# Designing a minibinder against gamma-glutamylcyclotransferase 2-3

The target is gamma-glutamylcyclotransferase 2-3 from Arabidopsis thaliana.

Target sequence: MAMWVFGYGSLIWKTGFPFDESLPGFIKGYRRVFHQGSTDHRGTPDFPGRTVTLEAAHEEVCCGVAYKITKEEDKRDALLHLEVREKQYDQKEYLDFFTDSNASEPAVAGVMVYIASPDKKSNNNYLGPAPLEDIAKQIVKAKGPSGPNRDYLFNLEEALAQLGFKDKHVTDLANQVRHILSESEELDIDATAATANNV

The site centres on a helical stretch of the target, R76 to R85, which mixes charged and hydrophobic side chains, and takes in neighbouring loops. The binder is a helical protein of 83 residues.

Starting binder: QHSKEEVIVKFKELFSQMDAPEELKKAFEELISSAKKVDDKEAFKLFAEFLLDQLLNNPNKEQKKILREMGKYLLEIMDDYVN

Co-folded model of the target and the binder:
Amino acid sequence: MAMWVFGYGSLIWKTGFPFDESLPGFIKGYRRVFHQGSTDHRGTPDFPGRTVTLEAAHEEVCCGVAYKITKEEDKRDALLHLEVREKQYDQKEYLDFFTDSNASEPAVAGVMVYIASPDKKSNNNYLGPAPLEDIAKQIVKAKGPSGPNRDYLFNLEEALAQLGFKDKHVTDLANQVRHILSESEELDIDATAATANNV
Amino acid sequence: QHSKEEVIVKFKELFSQMDAPEELKKAFEELISSAKKVDDKEAFKLFAEFLLDQLLNNPNKEQKKILREMGKYLLEIMDDYVN
Repeated sequence: MAMWVFGYGSLIWKTGFPFDESLPGFIKGYRRVFHQGSTDHRGTPDFPGRTVTLEAAHEEVCCGVAYKITKEEDKRDALLHLEVREKQYDQKEYLDFFTDSNASEPAVAGVMVYIASPDKKSNNNYLGPAPLEDIAKQIVKAKGPSGPNRDYLFNLEEALAQLGFKDKHVTDLANQVRHILSESEELDIDATAATANNV
Repeated sequence: QHSKEEVIVKFKELFSQMDAPEELKKAFEELISSAKKVDDKEAFKLFAEFLLDQLLNNPNKEQKKILREMGKYLLEIMDDYVN
């Protein structure tokens, strides 16, 4: 029997395990939010980054990719990979996956989804909501062993765009991060221009 | 390119950092013994199976930190081996 894994974050552009098929689509009743702290990939314990998790959201959908794995060895390798990679994602859920918004039946029943509990009591790394600009400032500054937090955001934006998916939260954050970076660049240009006569 | 012998050395190093109960120590020693008796491909399978079982079924958070470090190491080696 095939195992299916749903990616809504970095799994969309970097799976790290072999799979037989990929299928773009969505899950229902959840939204993707940058409410999870990353102290081990996109930030540090002293300055966490922000990565995505899922929150219950009646009538909303979360677009992503479902990955099919059929070989037993590949299932074990994928599960080991996910257990190591998603250690800060404490929930494992099995949800219906759809490719057609008009379908009454799922394309895949029981895709496996790693979720970080949206509750600080259960999840010490849950940062929760914050003003968009504050999340963006954090994403600009944070970096960890996997690289700058902003690269995570831009890779997610690009991956969703290549699949033809729209996600307002991702788009708004990416635009705000670009705005912050361009302001920093403008300040650097102004400072350089003020000292340009030294060149 | 990595061998099962290199993995065994690293696993012993990481495992020694753990305050493991006797049951886990015995299981780890059996893993090492079994891995020595098979070729590298089968040994890597045994390593992966041991770690997955522990990560899914061991309730101890501190032991699982070390087990995840062992898993991260193994995954890096298996990725190099496959690629």

All structures and outcomes here are computational predictions, with nothing measured at the bench. Each mutant is made from and compared with the baseline, the best design so far.

## Helices 2 to 4 of the binder

Problem: What does E69L, in helix 4, do to the design?

Solution: The ranking hardly moves. Neither glutamate nor leucine keeps a contact with the target here, so the starting design remains the baseline.

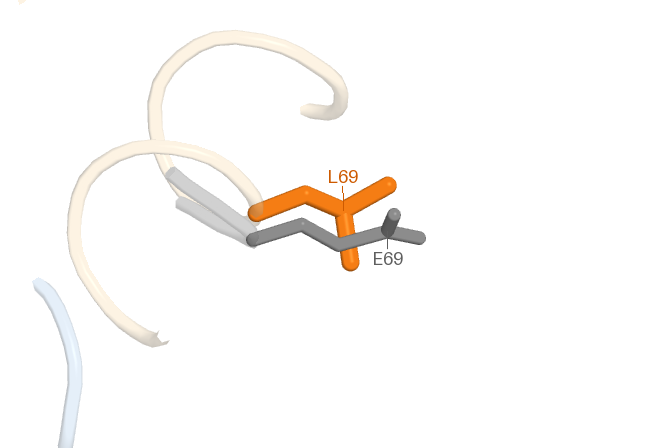
The binder's E69L, old side chain in gray and new in orange, with no target residue (blue in other close-ups) near enough to draw. Only one of the repeated predictions is pictured each time, with dashes for its possible hydrogen bonds; the description keeps to bonds found in a majority of the models.

Problem: How does L51M, in helix 3, fare?

Solution: It ranks worse. The leucine only grazes target L80, yet with methionine the binder cannot be placed reliably. A branched, less flexible side chain may help shape this face of the helix.

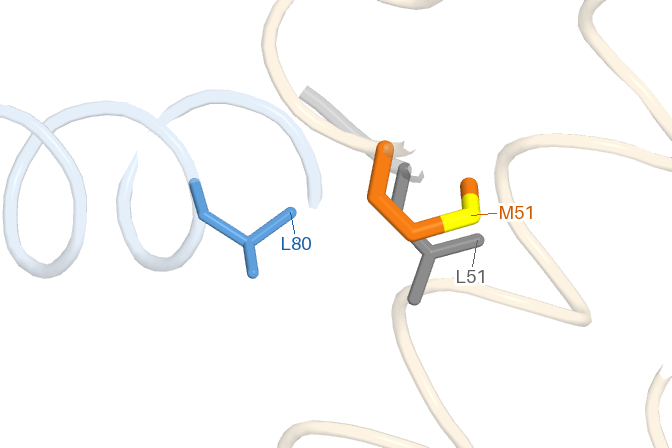
The binder's L51M beside target L80.

Problem: What happens when L51W and L55R enter helix 3 together?

Solution: The modelled interaction gets far weaker. Binder L51 brushes target L80 and binder L55 rests against target E83, whereas the mutant has no dependable binding position. Added bulk, added charge or both could be responsible, and both leucines stay.

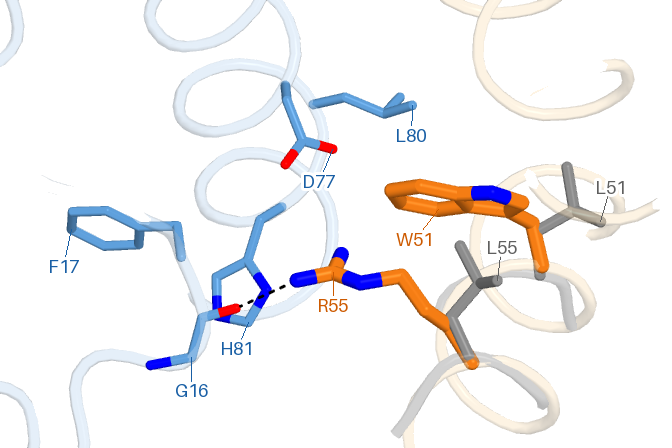
L51W and L55R with target G16, F17, D77, L80 and H81, the old binder overlaid on the new pose.

Problem: E30K reverses a charge in helix 2. What follows?

Solution: The mutant is probably inferior by the score and is dropped. Neither residue holds a target contact, so any effect seems indirect. Binder K45 gains a salt bridge to target E73 and binder L51 settles against target L80, but binder L55 and R68 let go of target E83, and binder L75 leaves target L80.

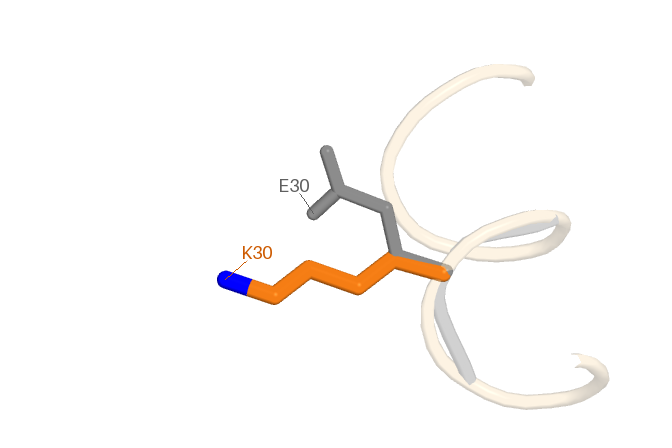
E30K, the old binder overlaid on the new pose, with no target residue in range.

Problem: Does Q54E, in helix 3, change the ranking?

Solution: Not appreciably. Amide and acid alike make no lasting target contact, and although binder L75 loses its packing against target H81, no clear cost appears. The baseline is unchanged.

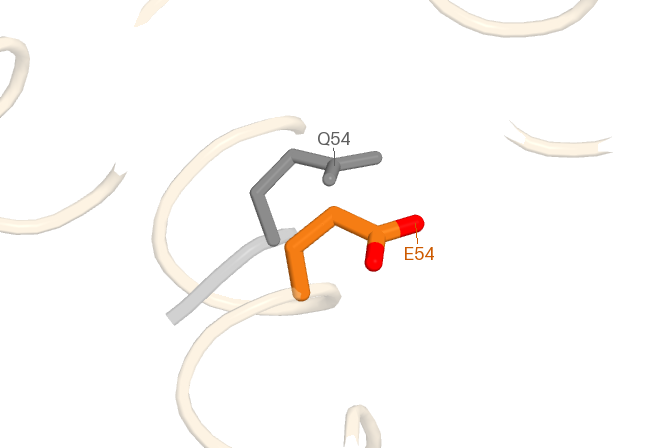
Q54E, with no target residue close enough to show.

## The binder's C-terminal loop

Problem: What is the effect of D79G, in the loop after helix 4?

Solution: This mutant ranks better and becomes the baseline. Neither residue engages the target steadily, but binder K45 no longer sits near the like charge of target R76. That relief, or the backbone freedom of glycine, may contribute; direct contacts do not explain the gain.

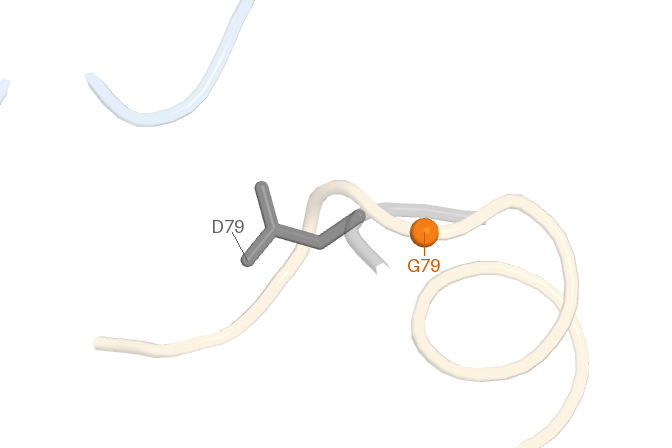
D79G, with no target residue near enough to draw.

Problem: How do the adjacent loop mutations D80H and Y81L fare together?

Solution: The pair is slightly superior by the score and is carried forward. Binder D80 only skims target G16, while the histidine lies against target D77, plausibly an easier neighbour for it than for another acid. Meanwhile the tyrosine's packing against target H81 and V84 dwindles to a light touch of leucine on H81. Neither mutation can be credited alone.

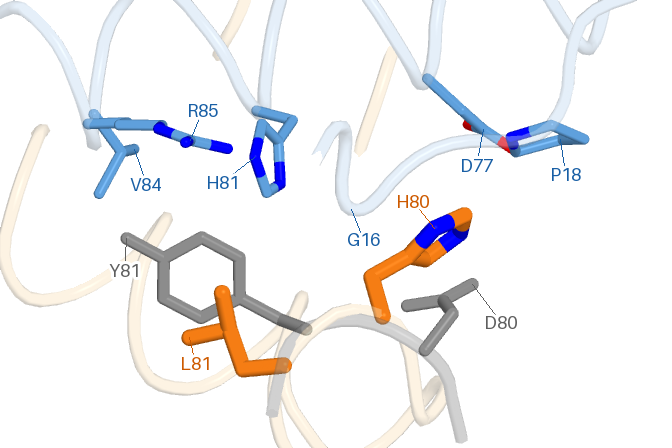
D80H and Y81L with target G16, P18, D77, H81, V84 and R85.

## The middle of helix 3

Problem: Where does L52H rank?

Solution: Far worse than the baseline. Binder L52 nestles against target R76 and L79, and with histidine no trustworthy complex emerges. A polar ring probably suits the target's leucine and the hydrocarbon stem of its arginine poorly.

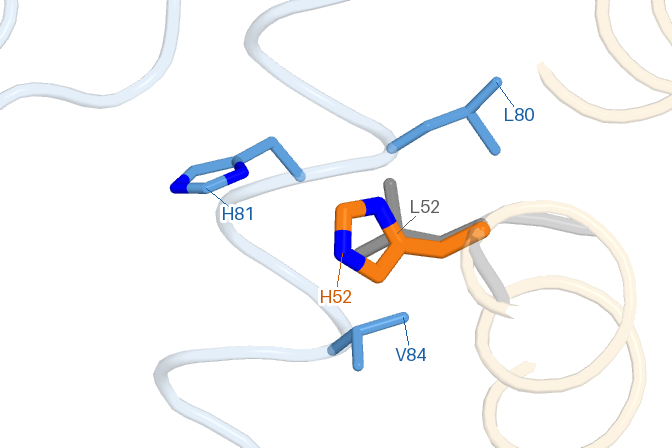
L52H with target L80, H81 and V84, the old binder superposed on the new pose.

Problem: What comes of combining A48V with E49Y?

Solution: The modelled interaction weakens, and neither is kept. Alanine lightly touches target D77 and L80, while valine presses against target R76 and L80. Tyrosine trades the glutamate's salt bridge with target R76 for a hydrogen bond and packing. Despite new contacts elsewhere, binder L55 and L75 come away from target E83 and L80, respectively. The lost charge pair may matter, but this mutant does not isolate it.

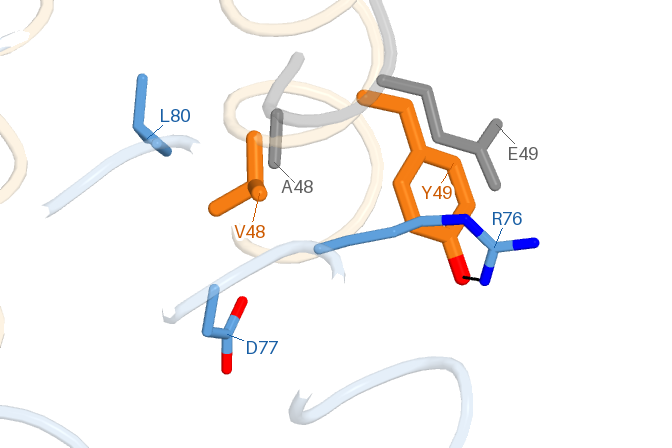
A48V and E49Y with target R76, D77 and L80.

## The loop and the surface of helix 4

Problem: H80D and L81E put two acids in the loop. How does the design respond?

Solution: It ranks about level, so the baseline stands. The histidine's contact with target D77 and the leucine's faint one with target H81 disappear, and neither acid finds a steady partner. Binder V82 now meets target G16, perhaps compensating.

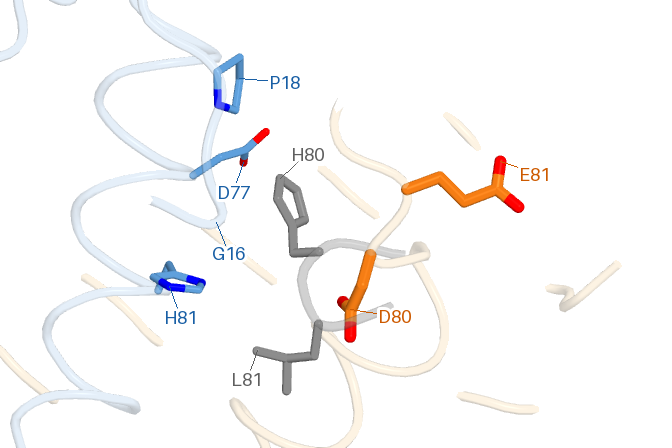
H80D and L81E with target G16, P18, D77 and H81.

Problem: What if H80D comes with E69K in helix 4?

Solution: The result is essentially a tie, and neither is adopted. Binder position 69 still has no stable partner. The loop gives up target D77, while binder V82 gains target G16 and F17, suggesting that it has alternative ways to lie against the target.

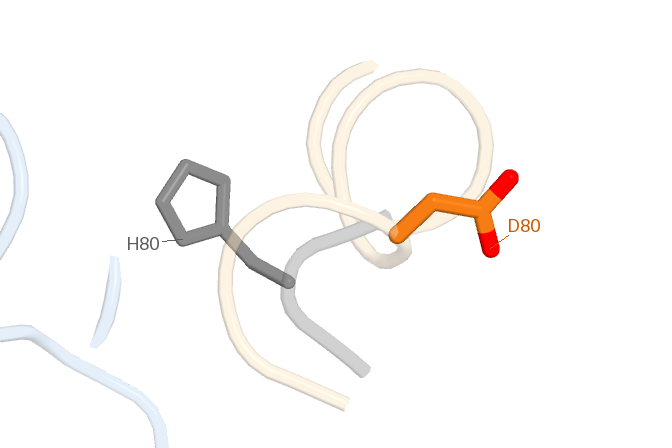
H80D, the old binder superposed on the new pose, with no target residue in range.

## The target-facing sides of helices 3 and 4

Problem: How does L52Y, in helix 3, compare with the baseline?

Solution: It is far inferior by the score. Leucine's fit against target R76 and L79 gives way to an uncertain placement. Since histidine fares similarly, this spot may not accommodate a rigid, partly polar ring.

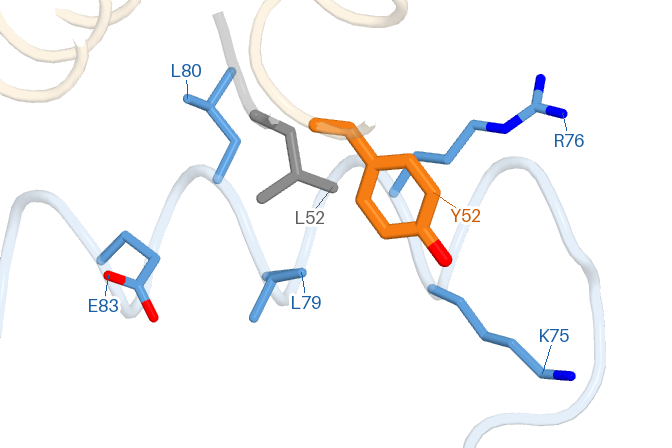
L52Y with target K75, R76, L79, L80 and E83.

Problem: What does E49N do in helix 3?

Solution: The mutant ranks worse. Shorter and neutral, asparagine scarcely reaches target R76, so the salt bridge is gone. Binder L55 and L75 again lose target E83 and L80, despite gains such as a salt bridge from binder K45 to target E73. Both replacements so far are consistent with a preference for an acid here.

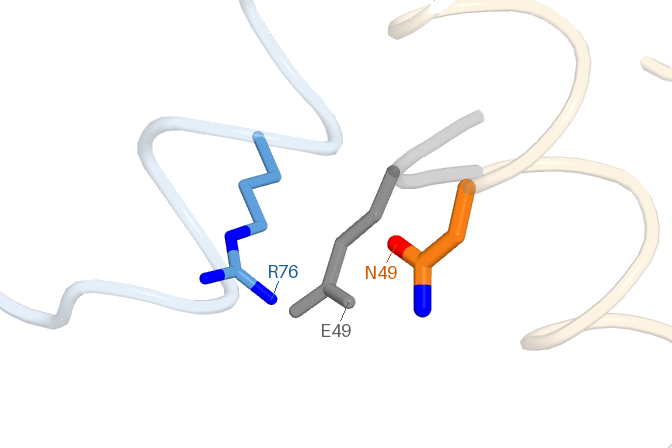
E49N beside target R76.

Problem: Farther along helix 3, what is the result of L56D?

Solution: Predicted binding is much weaker. Leucine leans on target E83, whereas aspartate leaves the binder without a convincing position. It probably both removes nonpolar packing and sets one negative charge against another.

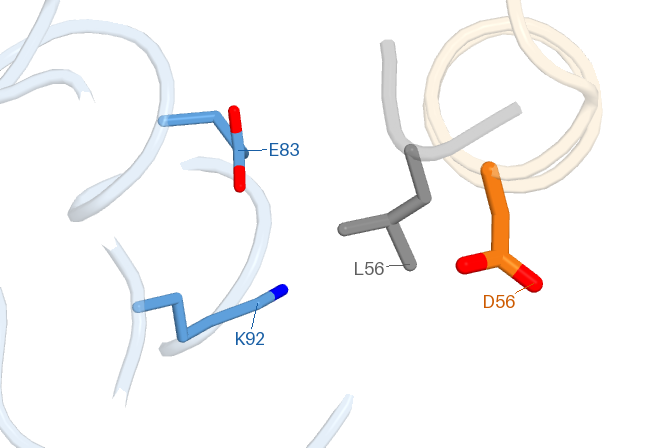
L56D with target E83 and K92.

Problem: How does L55R, in helix 3, fare on its own?

Solution: It ranks far worse, so it needs no help from L51W to do damage. Arginine might seem a natural partner for target E83, but the leucine's contact there is replaced by no reliable arrangement at all. Compact packing against the glutamate's carbon atoms appears to count for more than an opposite charge.

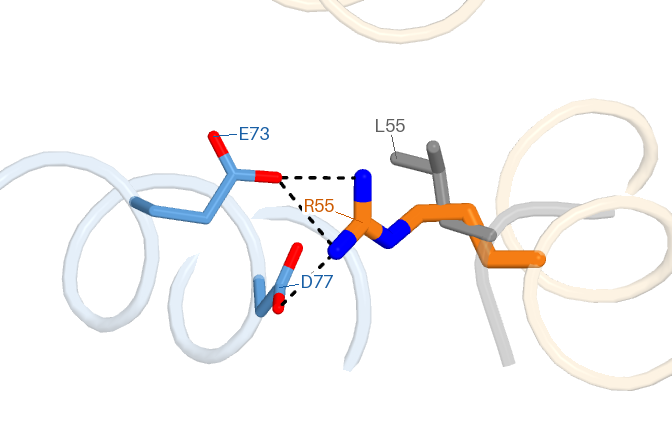
L55R with target E73 and D77, the old binder laid over the new pose.

Problem: What follows from L75Q in helix 4?

Solution: The modelled interaction becomes far weaker. Binder L75 covers target L80, H81 and V84, and with glutamine the docking is uncertain. A polar amide is probably a poor match for this largely hydrophobic patch.

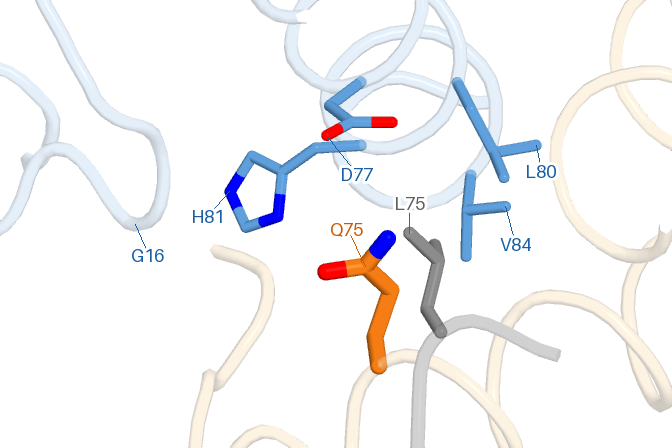
L75Q with target G16, D77, L80, H81 and V84.

Problem: Where do E49Q and L56E, both in helix 3, leave the design?

Solution: Far below the baseline by the score. The original residues form a salt bridge with target R76 and pack against target E83, respectively; the mutant has no well-defined binding mode. Lost attraction, new repulsion or both could explain it.

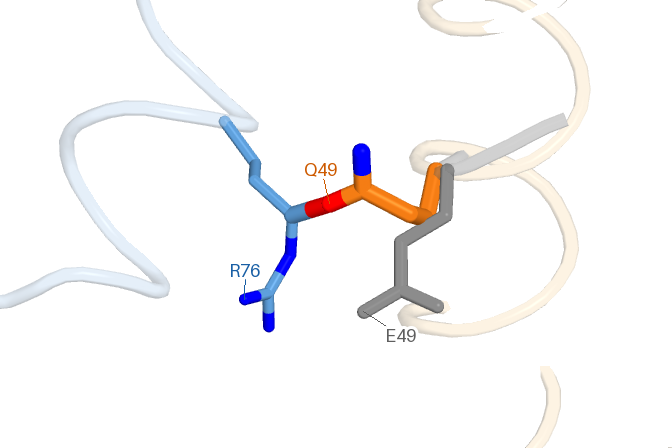
E49Q beside target R76.

Problem: L52A shortens a side chain in helix 3. What happens?

Solution: The design ranks far worse. Alanine keeps the contact with target R76 but not L79, and the binder shifts. New contacts form, including a salt bridge from binder R68 to target E83, but binder E49 loses its bridge to target R76, and binder L56 and L75 lose target E83 and H81. Together with the ring substitutions, this suggests that leucine's size and shape both matter.

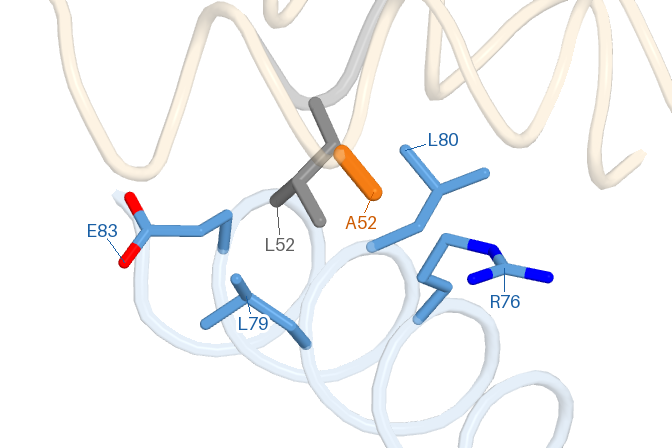
L52A with target R76, L79, L80 and E83.

Problem: What is the effect of K72L in helix 4?

Solution: The modelled interaction gets far stronger, and the mutant becomes the baseline. Lysine and leucine each only graze target V84, so that contact alone does not explain the gain. Elsewhere, binder M78 now rests on target D77, and binder H80 meets target P18 and hydrogen-bonds to target H81. Removing a charge beside the hydrophobic patch may help helix 4 and the loop settle.

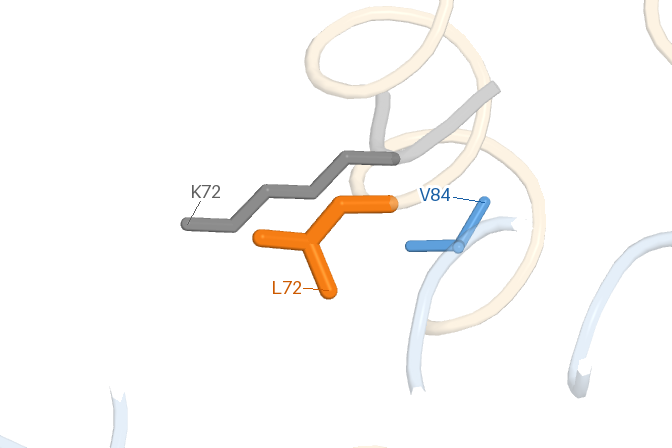
K72L beside target V84.

## The interface as a whole

The K72L mutant, which also carries D79G, D80H and Y81L, is the best design overall. It ranks far better than the start and has a confidently predicted interface.

Final binder: QHSKEEVIVKFKELFSQMDAPEELKKAFEELISSAKKVDDKEAFKLFAEFLLDQLLNNPNKEQKKILREMGLYLLEIMGHLVN

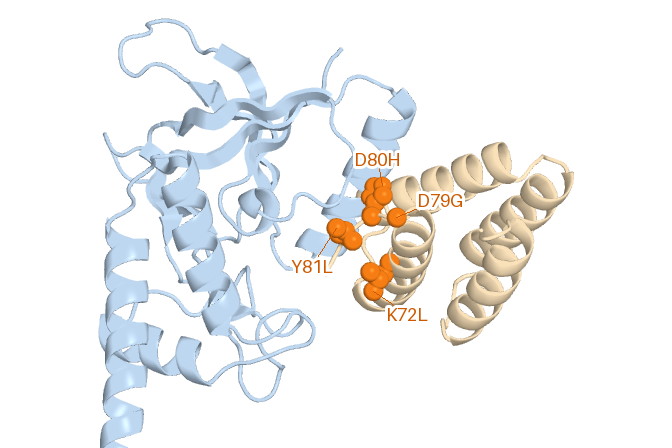
The final complex, with the target pale blue, the binder pale orange and side chains that differ from the start as orange spheres.

In this model, binder K45, A48 and E49 all pack around target R76, with E49 no longer showing a salt bridge. The loop is extensively engaged: binder L81 forms a backbone hydrogen bond with target G16, binder V82 lies against target H81 and R85, and binder N83 hydrogen-bonds to target K14 and H41.

The predictions favor an interface carried by binder leucines: L52 against target R76 and L79, L55 and L56 against target E83, and L75 over target L80, H81 and V84. They also favor leucine at binder positions 51 and 72, glutamate at 49 facing target R76, and glycine at binder position 79. Binder positions 54, 69, 80 and 81 are comparatively tolerant in the backgrounds tried. The binder changes to avoid are a polar ring or alanine at 52, an amide at 75, and a charge at 55 or 56, even one that looks complementary to the target.